The target is an HTH lysR-type domain-containing protein from Lactococcus.

Target sequence: MFALLETFIAVFETKSFTRAASQCFISQPTATVRIKKLEEELKVQLFSRGQHQEVIPTESAHLLYPKALKTLNDWNELQFSFKKSDA

Starting nanobody, numbered sequentially along its chain: QVQLVESGGGSVQAGGSLRLSCAASGNTSSLYRMGWFRQGPGKEREGVASIRTRIGITYYTDSVKGRFTISQDNAKNTIYLQMNSLKPEDTAMYFCAGTTNLKGLDVYGRGVDYWGRGTQVTVSS

Modelled complex:
Amino acid sequence: MFALLETFIAVFETKSFTRAASQCFISQPTATVRIKKLEEELKVQLFSRGQHQEVIPTESAHLLYPKALKTLNDWNELQFSFKKSDA
Amino acid sequence: QVQLVESGGGSVQAGGSLRLSCAASGNTSSLYRMGWFRQGPGKEREGVASIRTRIGITYYTDSVKGRFTISQDNAKNTIYLQMNSLKPEDTAMYFCAGTTNLKGLDVYGRGVDYWGRGTQVTVSS
């Protein structure tokens, strides 16, 4: 699940599956598969193609983006609280 | 401006371990991503591992996955690279990198705003 959200965030921010894959240190086909799997799990479309094959986030993607960031940030902070209890 | 200073490099036998550190100073709150790159003899610089500093997401190239771990200590503005099970092909100059751009710092080093001077890692067979 987190790998899917991480890939989603990269595609949303870069508007490019190729650039997102590079940022995630994965192949472009892997990035595409992850987005399709996320769309299947959420039962929504997150990206469409525009007039010049540009990657366009859908309304659902705009809704998901801030929630995905918060989810990953809260997870990171939770892990951090167990590691920084001595500080 | 941000300055990045690497440390922890050295020589080690194959199978050994090293831990690299990269201390960031200056306007470090502007950094969104940091990472480690390496350049071996006669090779191009390549990405090794990276981290989104605010949310802790990490990425690894396949050749180091499972052997290397990137981590951070935000209180010290420092990232680390724990390198285990080292191989001779890991021999390279290792560079710390940072970016103020959410879209920057990919596996090819695009969108990097700050580079460290590098620290040498040598793994002998």

Every structure and binding outcome here is a computed prediction, with no experiment behind it.

Does the K103V variant gain or lose predicted affinity compared with the starting design, our baseline? It loses affinity. Lys103, in the binder's CDR3 loop, lies against the target's Glu13 and Thr14, hydrogen bonds to the Glu13 backbone, and uses its own backbone to bond with Gln23. Valine has no polar tip, which may matter in this setting, but the variant cannot be placed reliably enough to tell.

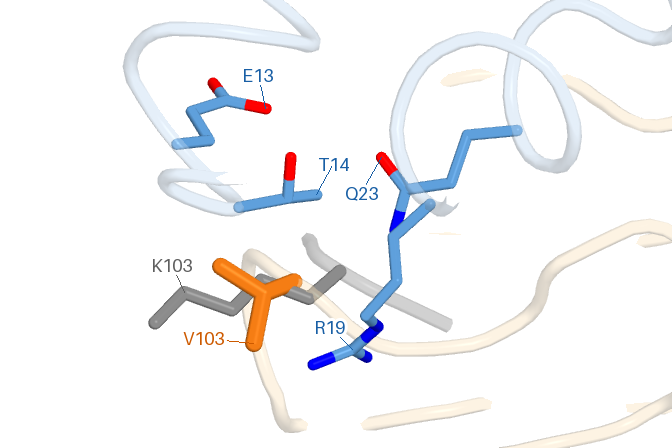
K103V beside target Glu13, Thr14, Arg19 and Gln23, with the old side chain gray, the new one orange and target residues blue. These views use one predicted model apiece and draw its polar contacts as dashes; the discussion ignores those that don't recur across predictions.

How does Y59R stack up against the baseline on predicted binding? Far behind it. Tyr59, in CDR2, rests on the target's Cys24 and Phe25, and with arginine there the complex has no dependable arrangement. A flexible, charged side chain is probably a poor substitute for a ring on this nonpolar patch.

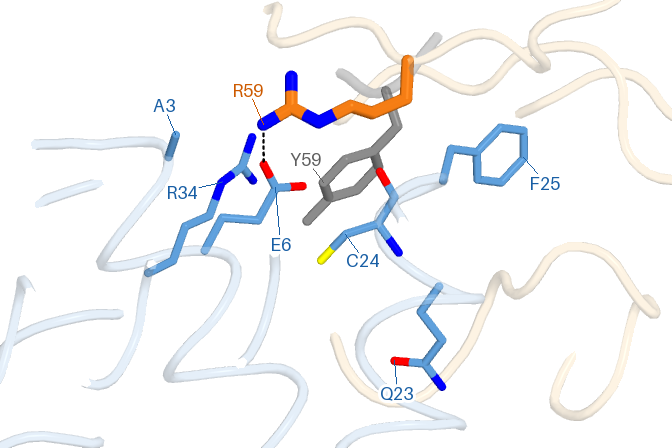
Y59R with target Ala3, Glu6, Gln23, Cys24, Phe25 and Arg34.

Is the effect of Y59T on predicted affinity positive, negative, or null? Strongly negative. Again the binder's placement is uncertain. Threonine is uncharged, so charge cannot explain both losses at this position. Both edits remove the ring that covers target Cys24 and Phe25, a likelier common cause.

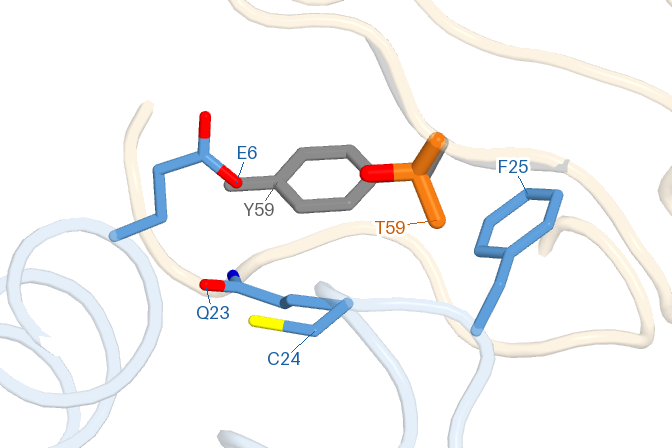
Y59T laid onto the baseline's pose, with target Glu6, Gln23, Cys24 and Phe25.

Is I57D expected to gain or lose affinity? It loses a great deal. Ile57, in CDR2, sits against the target's Glu6 and Leu72, while the aspartate variant has no convincing fit. Aspartate would plausibly suit neither neighbor, bringing a like charge to the glutamate and little nonpolar surface to the leucine.

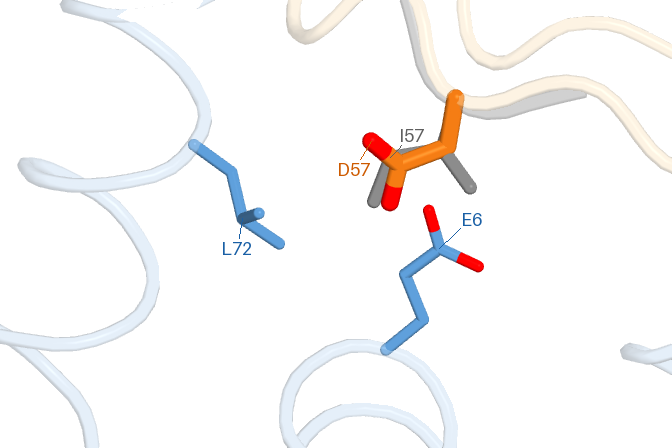
I57D laid onto the baseline's pose, with target Glu6 and Leu72.

How does the pair I57L and G104R compare with the baseline on modelled binding? It falls behind. Leucine reshapes the side chain facing target Glu6 and Leu72, and arginine adds bulk and charge where CDR3's Gly104 only grazes target Gln23. The new contacts are uncertain, and this step cannot divide the blame between the edits.

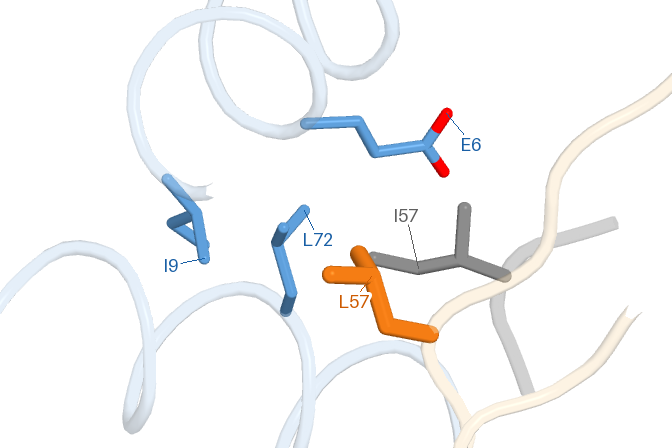
I57L with target Glu6, Ile9 and Leu72.

Is the combined effect of R33K and Y59H on predicted affinity positive, negative, or null? Positive, and both edits enter the baseline. In CDR1, Lys33 keeps the hydrogen bond that Arg33 makes to target Gln23 but gives up the salt bridge to Glu13. The binder's Lys103 also stops packing against that glutamate.

His59, meanwhile, still covers target Cys24 and Phe25 and adds a hydrogen bond to the Cys24 backbone. A smaller ring with polar nitrogens may serve both the patch and its backbone, though this step alone cannot assign credit to either edit.

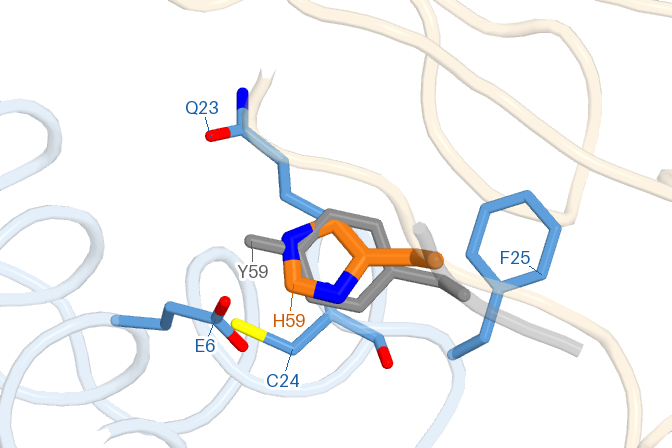
Y59H with target Glu6, Gln23, Cys24 and Phe25.

Does G56K gain or lose predicted affinity against this new baseline? Neither; affinity is about the same, and glycine stays. Gly56, in CDR2, only brushes the target's Asn76, whereas lysine lies against it. The extra contact may be too small to repay the cost of holding a flexible side chain still.

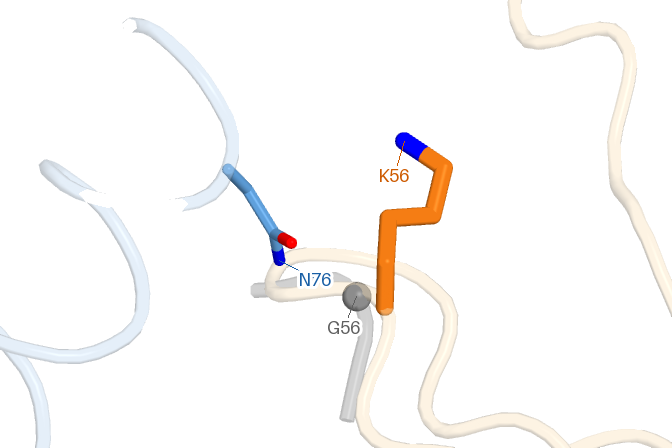
G56K with target Asn76.

Where does H59Y together with K103A stand on predicted binding? Far behind the baseline. Tyrosine touches target Gln23, Cys24 and Phe25 but lacks histidine's bond to the Cys24 backbone. Ala103 keeps its backbone hydrogen bond to target Gln23 and loses the packing against Thr14. Each edit removes an interaction, so both may contribute.

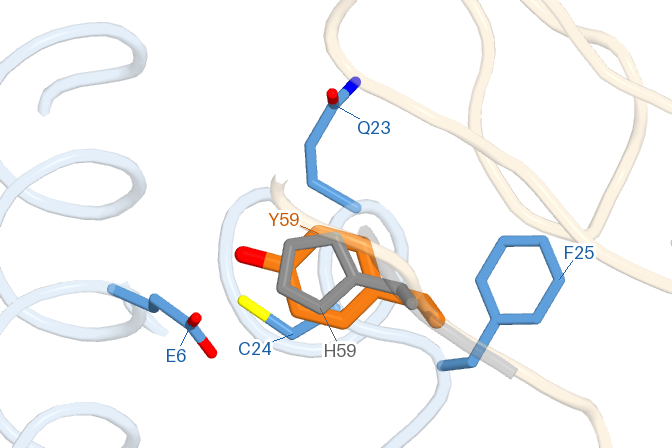
H59Y with target Glu6, Gln23, Cys24 and Phe25.

Is the computed effect of G104K on affinity positive, negative, or null? Sharply negative. The binder's Gly104 hardly meets target Gln23, yet replacing it leaves no trustworthy model of the complex. Glycine fits tight spaces and allows backbone angles that other residues resist, and CDR3 may depend on either property.

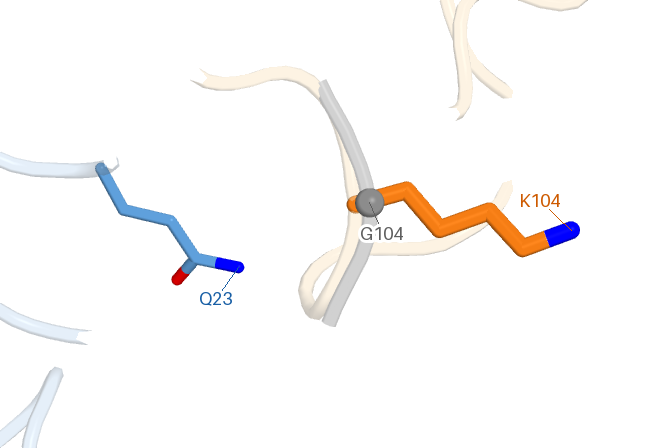
G104K with target Gln23.

Does G104R, on its own, gain or lose predicted affinity? It loses heavily. As with lysine, glycine's glancing contact with target Gln23 gives way to an uncertain placement. Both replacements are long and positive, so the cause could be bulk, charge or lost backbone freedom.

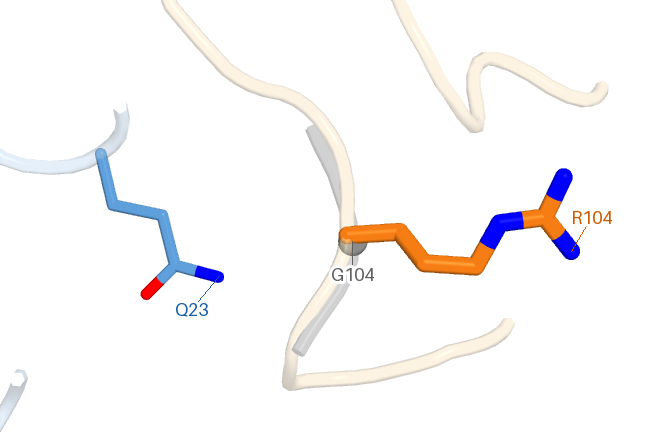
G104R with target Gln23.

How does K103I stack up against the baseline on predicted binding? Far behind it. Like lysine, isoleucine leans on target Thr14 and bonds to Gln23 through its backbone. The binder's Gly104 even gains a backbone hydrogen bond to the same glutamine. The contacts do not explain this loss.

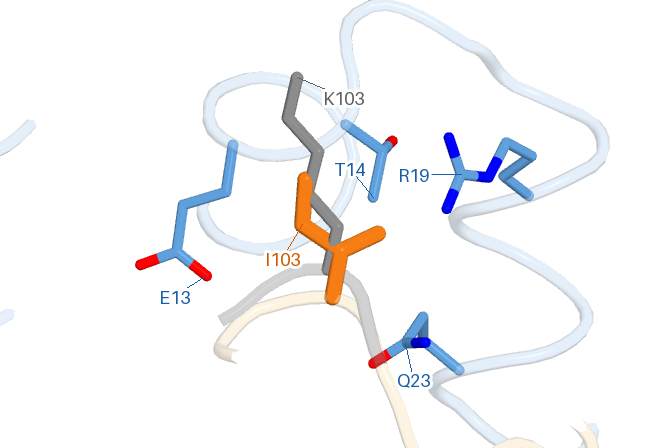
K103I with target Glu13, Thr14, Arg19 and Gln23.

Is the effect of I57V on expected affinity positive, negative, or null? Positive, and Val57 joins the baseline. Valine is one carbon smaller than isoleucine and touches the same target residues, Glu6 and Leu72. It may fit more comfortably while staying nonpolar and branched near the backbone, but the unchanged partners offer no direct explanation.

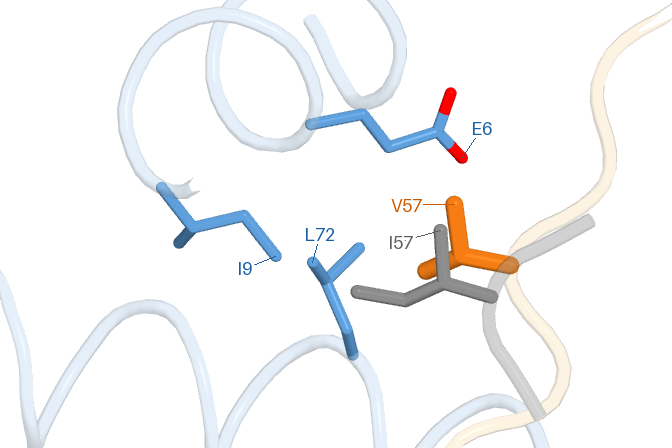
I57V with target Glu6, Ile9 and Leu72.

Does R54T gain or lose predicted affinity? It gains, and the edit is carried forward. Arg54 sits in CDR2 at the rim of the interface, skimming target Asn73 and Asn76, and threonine skims only Asn73. No new contact accounts for the gain. Perhaps the loop benefits from shedding a long, charged side chain that does little at the interface.

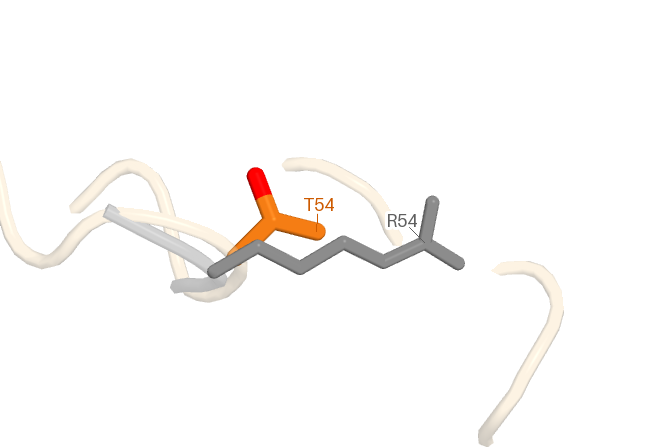
R54T, with no target residue close enough to be drawn.

How does K103V compare on modelled binding when made in the current baseline? Roughly level, so Lys103 stays. Valine keeps the contact with target Thr14 and the backbone bond to Gln23, loses a backbone bond to target Arg19, and adds packing against Glu13. Elsewhere, the binder's own Arg19 gains a salt bridge to target Asp86. These changes may cancel out. The same edit hurts the starting design, which suggests that its effect depends on the surrounding sequence.

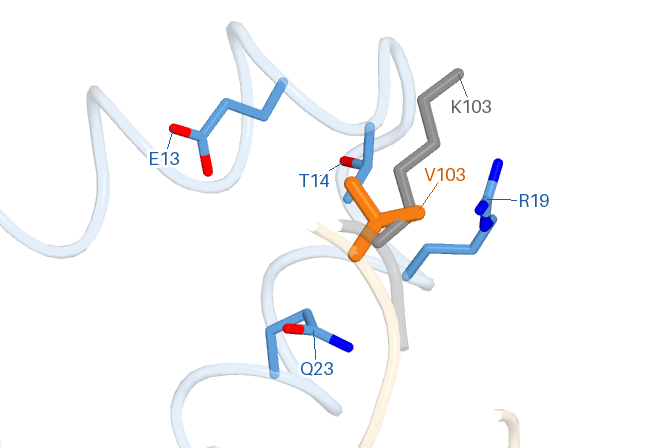
K103V with target Glu13, Thr14, Arg19 and Gln23.

Is the predicted effect of D106Y on affinity positive, negative, or null? Strongly negative. In the baseline, CDR3's Asp106 nestles against target Ser22 and Gln23, while the tyrosine variant cannot be positioned with confidence. A large ring may crowd this spot, or the loop may need aspartate's charge.

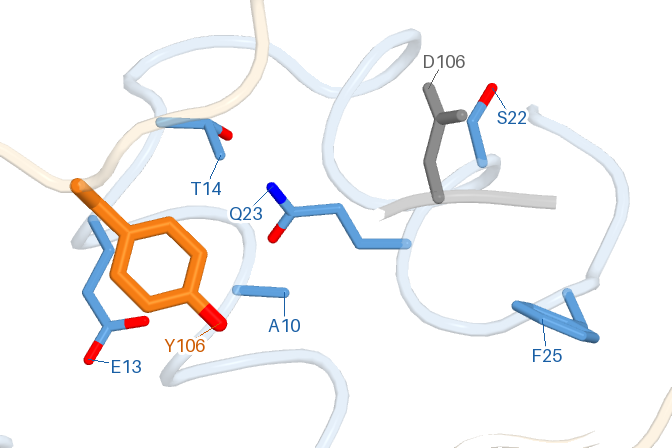
D106Y laid onto the baseline's pose, with target Ala10, Glu13, Thr14, Ser22, Gln23 and Phe25.

Does H59Y alone gain or lose predicted affinity? It loses affinity, and histidine stays. Tyrosine still covers target Cys24 and Phe25 and also reaches Glu6, but the hydrogen bond to the Cys24 backbone disappears. Because this step isolates position 59, it supports histidine's own contribution, probably through that bond.

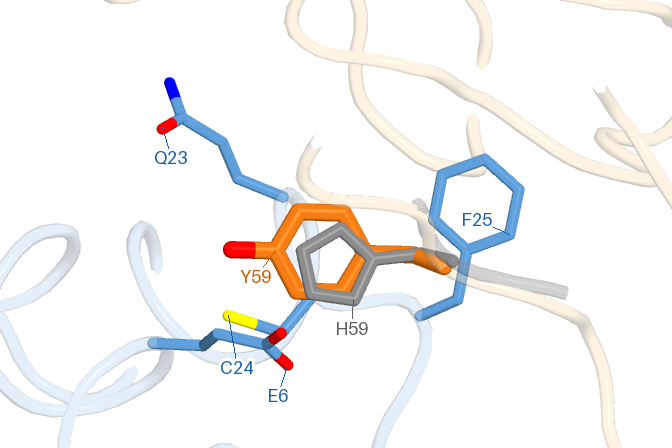
H59Y with target Glu6, Gln23, Cys24 and Phe25.

How does the pair R52W and T54I stack up on predicted binding? Far behind the baseline. In CDR2, Arg52's salt bridge to target Glu13 is traded for tryptophan packing against Ile9, Ala10 and Cys24. Position 54 goes from skimming target Asn73 to bonding with Asn76 through its backbone.

The binder's Lys33 picks up a salt bridge to Glu13, but its Val57 loses target Leu72 and its Tyr108 loses target Ser22. Changes across all three loops suggest that the binder shifts, perhaps to make room for tryptophan, although neither edit is tested alone.

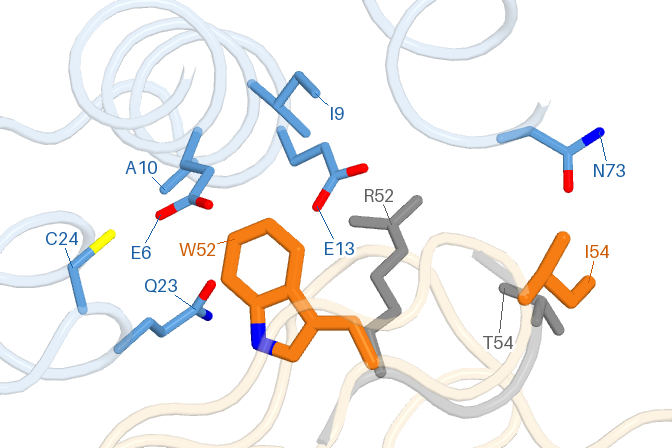
R52W and T54I with target Glu6, Ile9, Ala10, Glu13, Gln23, Cys24 and Asn73.

The best design carries R33K, R54T, I57V and Y59H. Its interface is modelled with confidence, and it is predicted to bind far better than the starting nanobody.

Final sequence: QVQLVESGGGSVQAGGSLRLSCAASGNTSSLYKMGWFRQGPGKEREGVASIRTTIGVTHYTDSVKGRFTISQDNAKNTIYLQMNSLKPEDTAMYFCAGTTNLKGLDVYGRGVDYWGRGTQVTVSS

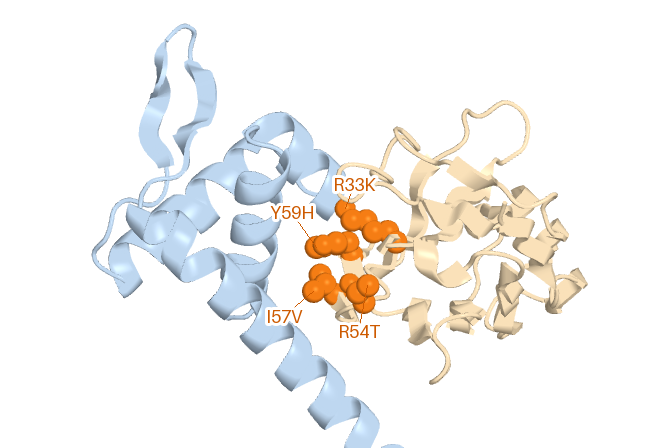
The whole final complex, with the target pale blue, the binder pale orange and the side chains that differ from the start as orange spheres.

The predictions favor a binder that grips the target from Ser22 to Phe25. Binder position 59 does best with a ring over Cys24 and Phe25, especially histidine, which also bonds to the backbone there. The binder's Ser50 and Val107 share Phe25, its Lys33 bonds to Gln23, and its Asp106, Val107, Tyr108 and Arg110 gather around Ser22. Several of these positions are never varied, so their importance is inferred from the structure alone.

Along the neighboring helices, the favored design pairs Arg52 with target Glu13, rests Ile55 on target Leu72 and Asn73, and puts a small nonpolar valine at 57 against Glu6 and Leu72. At the rim, threonine is preferred to arginine at 54. In CDR3, the predictions favor keeping Gly104 and Asp106, and lysine is the safest choice at 103, where valine draws level in only one setting.

They argue against arginine or threonine at 59, aspartate at 57, isoleucine at 103, long positive side chains at 104, tyrosine at 106, and tryptophan at 52 combined with isoleucine at 54. All four retained edits make a side chain smaller, so a close fit appears to count for more on this surface than added bulk.